# The nanobody interface with a PqqD family protein

The site on this PqqD family protein sets a β-strand beside a helical surface that mixes hydrophobic and acidic side chains. A binder must therefore reconcile backbone hydrogen bonding, nonpolar packing and negative charge. All structures and outcomes described here are computational predictions, assessed at the interface rather than measured.

Target sequence: MVSDPATIYPIRSEHVTWKALDGESVLLHLETGVYFSLNETGTAAWELFDGATPLAAVGEAICARFNVSAEQVRQDLFELTQTLQEEGLVEIHEDPATPPGTDRS

Starting nanobody (VHH): QVQLVESGGGLVQPGGSLRLSCVASGFTFKYITRNDMGWFRQAPGKEREGLSLIDMETGAITSYSDSVKGRFTISRDNAKNTVYLQMNSLKPEDTAVYYCVAIVSTKNLSGIYWGQGTQVTVSS

Numbering is sequential along each chain and follows no antibody scheme. In the starting model, the binder's CDR3 loop runs along the target's strand, while CDR1 meets a helix. Each step mutates the best design so far and is compared with it.

## CDR3 along the strand

The first step mutates binder asparagine 108 to proline, and the modelled interface deteriorates sharply. Asn108 packs against the target's loop residue Asn39 and hydrogen-bonds to it, including from backbone to backbone. The variant has no reliable pose, plausibly because proline lacks an amide hydrogen and restricts the backbone.

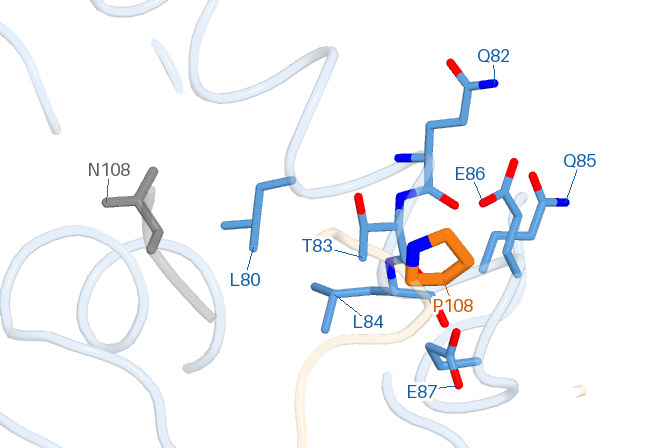
Asparagine 108 to proline, overlaid on the earlier pose, with the old side chain gray, the new one orange and target residues Leu80 to Glu87 blue. In every panel, a dashed line is a polar contact in that particular model; some don't hold up in repeat predictions, and the text doesn't count them.

When serine 110 to lysine is paired with glycine 111 to proline, the modelled interface deteriorates. Originally, Ser110 pairs its backbone with target Ser37, and Gly111 grazes target Tyr35 and Phe36. The variant cannot be placed with confidence. Proline may distort the pairing, but neither mutation is tested alone.

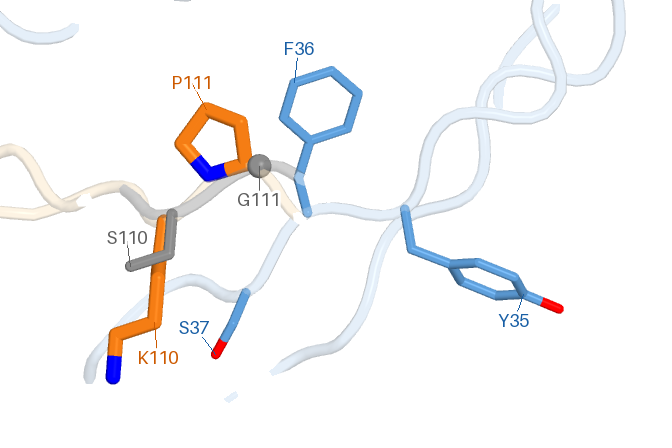
Serine 110 to lysine and glycine 111 to proline, beside target Tyr35, Phe36 and Ser37.

## The helical face and its surroundings

Mutating tyrosine 31 to asparagine in CDR1 makes the modelled interface deteriorate. Tyrosine lies against target Glu79 and Gln82 and hydrogen-bonds to the latter, whereas asparagine offers only a hydrogen bond to Glu79. Binder Thr28 gains packing against target Glu86, apparently too little to replace the aromatic ring.

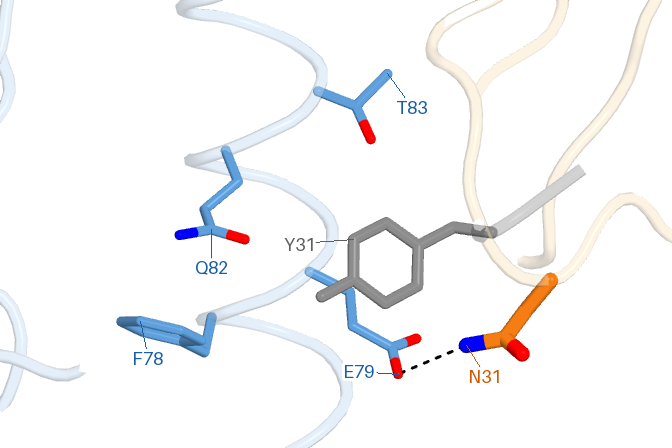
Tyrosine 31 to asparagine, near target Glu79 and Gln82.

The next step combines leucine 109 to tyrosine with serine 110 to glutamate, and the modelled interface deteriorates greatly, leaving no dependable pose. Leu109 nestles among target Phe36, Leu38, Thr83 and Leu84, between strand and helix. Tyrosine may be too bulky and polar there, although the new charge opposite target Ser37 could also contribute.

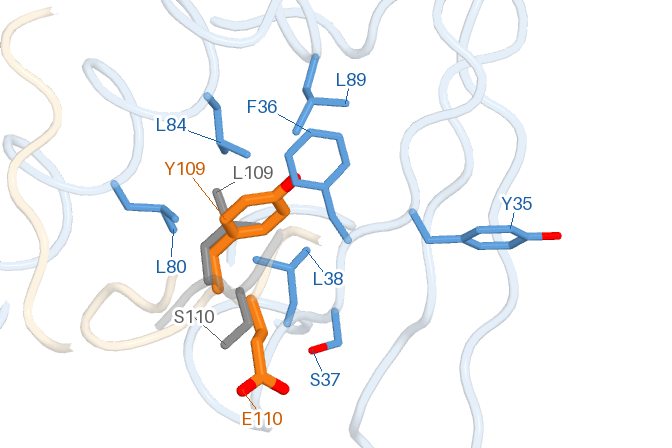
Leucine 109 to tyrosine and serine 110 to glutamate, overlaid on the earlier pose near target Phe36, Ser37, Leu38 and Leu84.

With asparagine 35 to serine in CDR1 and methionine 56 to aspartate in CDR2, the modelled interface deteriorates severely. Neither original residue touches the target consistently, so contacts do not explain why the variant's placement becomes uncertain.

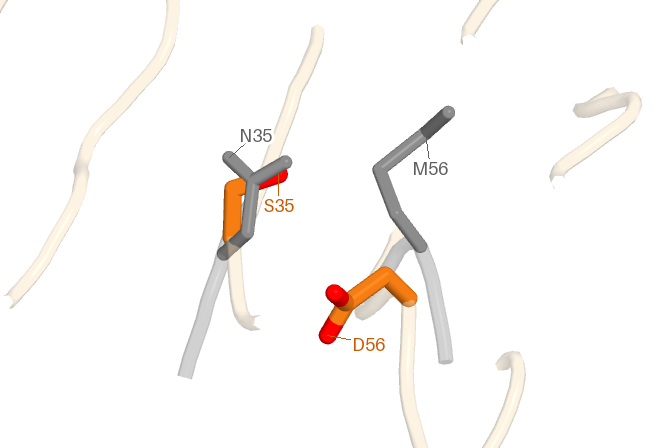
Asparagine 35 to serine and methionine 56 to aspartate, overlaid on the earlier pose, with no target residue close enough to draw.

Tyrosine 31 to leucine, together with lysine 107 to glutamate, causes a large deterioration of the modelled interface. In CDR3, Lys107 forms a salt bridge with target Asp76 and a backbone hydrogen bond to target Asn39. The variant has no trustworthy pose. Glutamate could repel Asp76, but that effect cannot be separated from removing the Tyr31 ring from the helix.

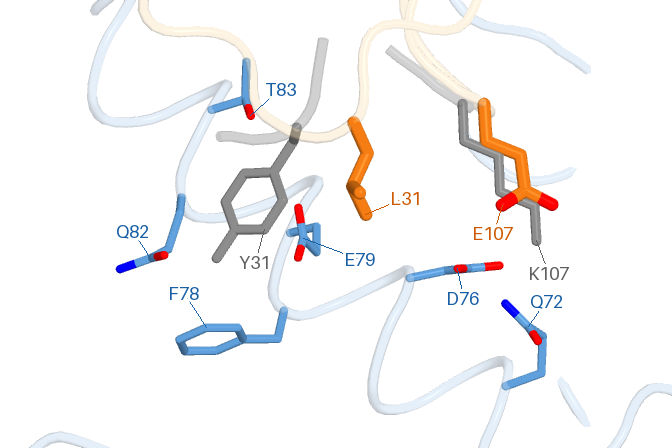
Tyrosine 31 to leucine and lysine 107 to glutamate, near target Asp76, Glu79 and Gln82.

After threonine 28 to tyrosine and serine 110 to histidine, the modelled interface deteriorates markedly. Thr28, in CDR1, only brushes target Glu86, while Ser110 pairs with the target's strand. Either larger side chain might be hard to accommodate, but the pose is too uncertain to tell.

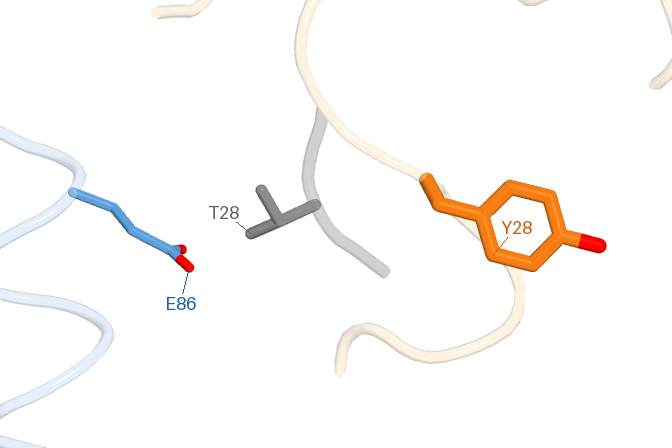
Threonine 28 to tyrosine, overlaid on the earlier pose beside target Glu86.

## Around target Phe36 and Ser37

Serine 110 to glycine, made alone, causes the modelled interface to deteriorate steeply. Glycine could in principle keep the backbone hydrogen bond to target Ser37, yet no convincing pose emerges. Its flexibility may make the extended conformation needed for pairing less favorable.

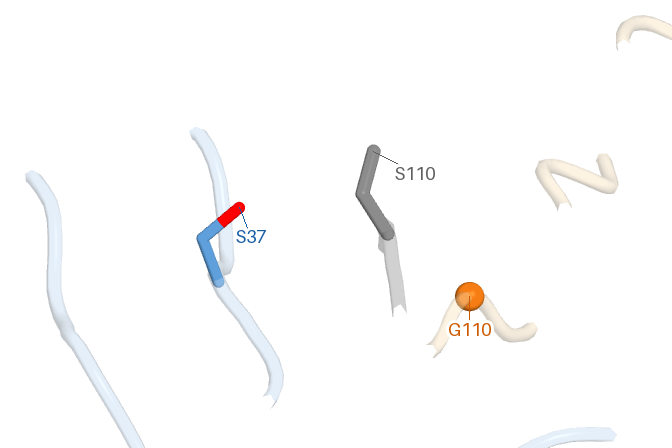
Serine 110 to glycine, overlaid on the earlier pose beside target Ser37.

With glycine 111 to alanine, the modelled interface improves. Where glycine scarcely reaches target Tyr35 and Phe36, alanine packs against Phe36. The methyl group plausibly adds nonpolar contact and may steady the backbone. This variant becomes the best design so far.

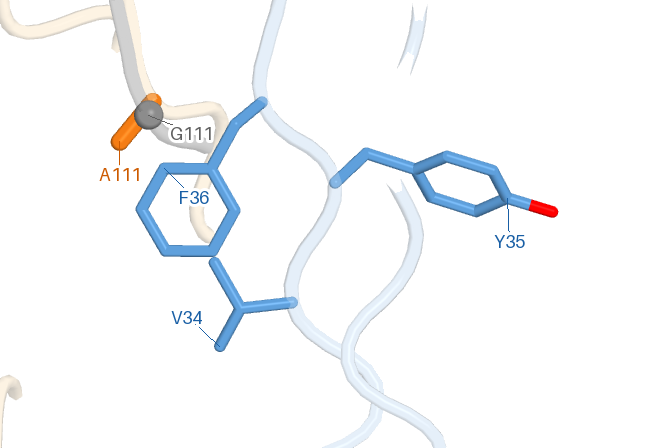
Glycine 111 to alanine, beside target Val34, Tyr35 and Phe36.

The following step mutates phenylalanine 29 to tryptophan in CDR1, and the modelled interface improves. Tryptophan keeps phenylalanine's packing against target Thr83 and Glu87, reaches target Phe36 and hydrogen-bonds to Glu87. The larger indole, with its NH donor, seems suited to this partly acidic, partly nonpolar patch. Contacts seen at the start also return: binder Leu109 meets Thr83, and binder Tyr113 hydrogen-bonds to Glu87. Trp29 is carried forward with Ala111.

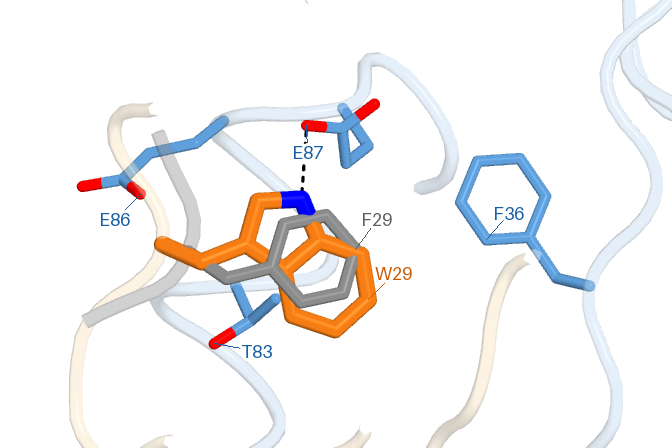
Phenylalanine 29 to tryptophan, near target Phe36, Thr83 and Glu87.

On mutation of tryptophan 29 to glutamine, the modelled interface deteriorates. Glutamine still touches and hydrogen-bonds to target Glu87, but gives up target Phe36 and Thr83, and binder Leu109 also loses its packing on Thr83. A polar contact apparently cannot substitute for the ring's broad surface.

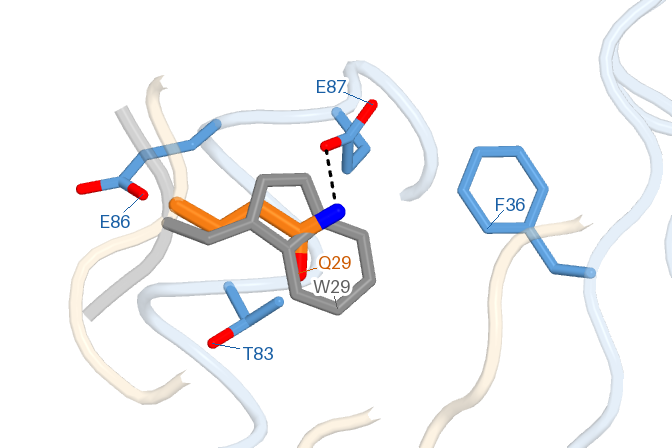
Tryptophan 29 to glutamine, near target Phe36, Thr83 and Glu87.

## The target's Asn39 loop and adjoining strand

Asparagine 108 to glycine makes the modelled interface deteriorate sharply. Backbone pairing with target Asn39 survives, but the asparagine's other contacts vanish, as does the hydrogen bond from binder Lys107 to Asn39. Binder Tyr31 trades its hydrogen bond to target Gln82 for packing, and binder Thr106 meets target Thr83. A side chain at position 108 probably helps hold this stretch of CDR3 in place.

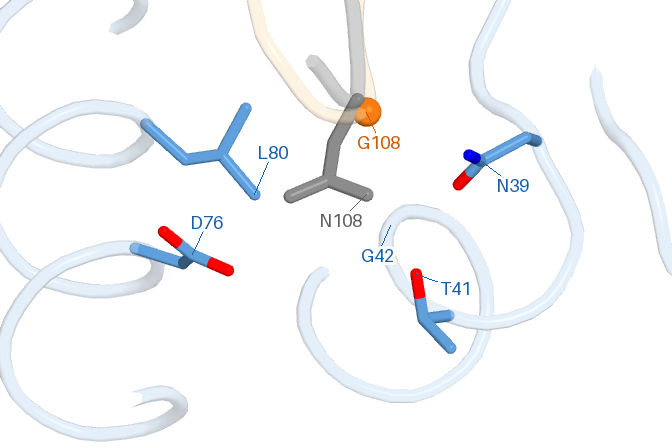
Asparagine 108 to glycine, near target Asn39, Thr41 and Gly42.

When tryptophan 29 to lysine accompanies serine 110 to threonine, the modelled interface deteriorates. Threonine preserves the backbone bond to target Ser37. Lysine finds no lasting contact despite the nearby glutamates, and binder Tyr31 loses its hydrogen bond to target Gln82. The contacts point toward loss of the indole, although this step does not isolate it.

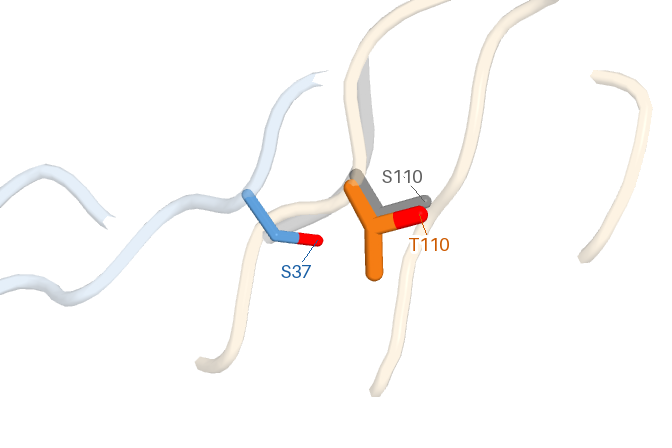
Serine 110 to threonine, beside target Ser37.

Reverting alanine 111 to glycine leaves the modelled interface essentially unchanged. Packing against target Phe36 fades to a glancing touch on it and target Tyr35. The methyl group may matter less now that binder Trp29 also reaches Phe36. The best design so far keeps Ala111.

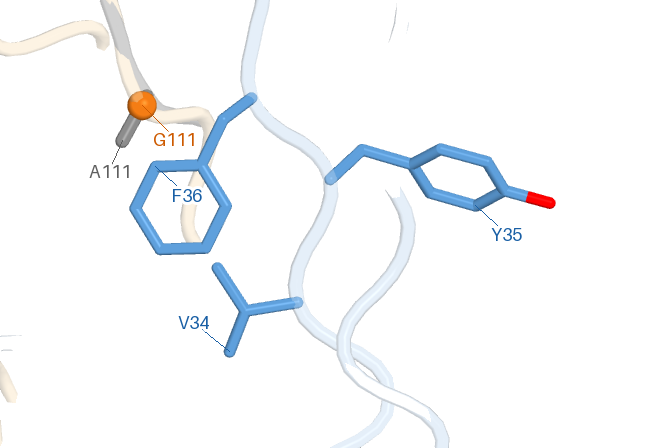
Alanine 111 to glycine, beside target Val34, Tyr35 and Phe36.

With asparagine 108 to glutamine, the modelled interface holds about level. Glutamine retains backbone pairing and packing with target Asn39, moves its other hydrogen bond to target Thr41, and reaches target Gly42 and Leu80. Binder Tyr31 also gains packing against target Gln82. Either amide seems to suit this loop, but the added contacts bring no clear advantage, and Asn108 stays.

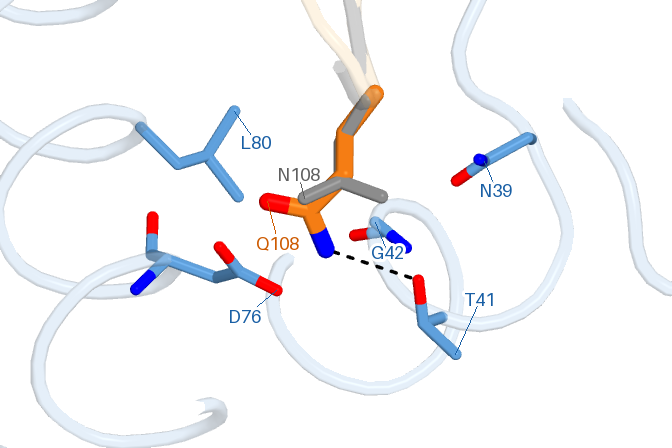
Asparagine 108 to glutamine, near target Asn39, Thr41, Gly42 and Leu80.

Asparagine 35 to valine is combined with isoleucine 112 to leucine, and the modelled interface improves. Binder position 35 still makes no stable contact, Leu112 keeps isoleucine's backbone pairing with target Tyr35, and binder Tyr113 loses its hydrogen bond to target Glu87. These contacts do not account for the gain, and neither mutation can be credited alone. Both are retained.

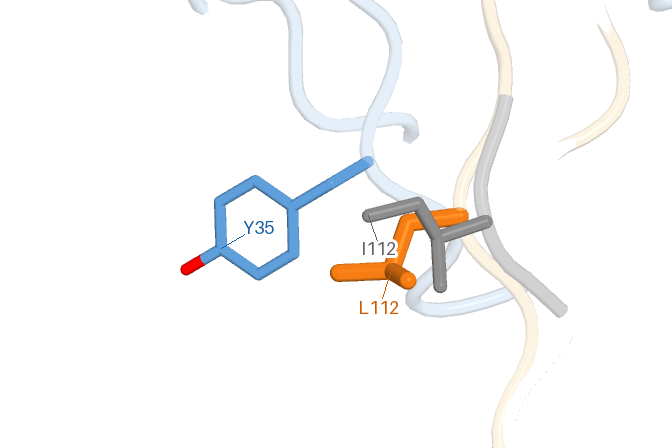
Isoleucine 112 to leucine, beside target Tyr35.

## The interface as a whole

The best design overall carries phenylalanine 29 to tryptophan, asparagine 35 to valine, glycine 111 to alanine and isoleucine 112 to leucine. Its interface is confidently predicted and greatly improved over the starting model.

Final sequence: QVQLVESGGGLVQPGGSLRLSCVASGFTWKYITRVDMGWFRQAPGKEREGLSLIDMETGAITSYSDSVKGRFTISRDNAKNTVYLQMNSLKPEDTAVYYCVAIVSTKNLSALYWGQGTQVTVSS

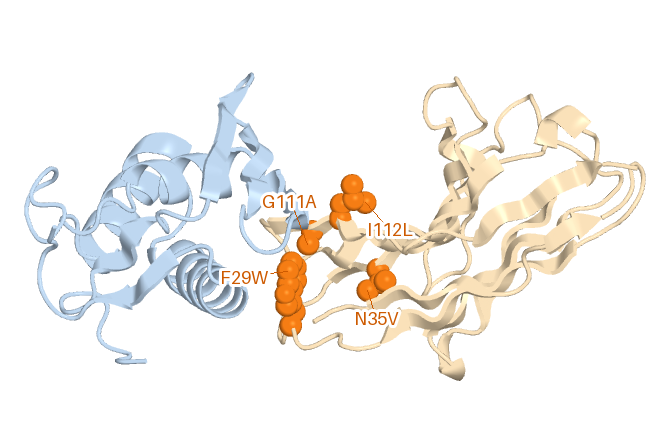
The final complex, with the target pale blue, the binder pale orange and side chains that differ from the start as orange spheres.

The predictions favor a CDR3 whose backbone at positions 108, 110 and 112 pairs with target Asn39, Ser37 and Tyr35. Along it, they favor an amide side chain at 108 and serine over glycine at 110, while alanine at 111 helps in one background and is dispensable in another. The best model also places Leu109 in the target's hydrophobic patch, Lys107 against target Asp76 and Tyr113 on target Val34, though no step isolates their contributions. Binder Val35 and Leu112 are supported only as a pair.

Against the helix, the predictions favor aromatic residues in CDR1 that both pack and hydrogen-bond: tryptophan at 29 and tyrosine at 31. They disfavor replacing these rings with smaller polar side chains, putting proline or glycine at 108, or putting glycine at 110. A larger residue at 109, an acid at 107 and bulky or charged residues at 110 also warrant caution, although that evidence comes only from paired mutations.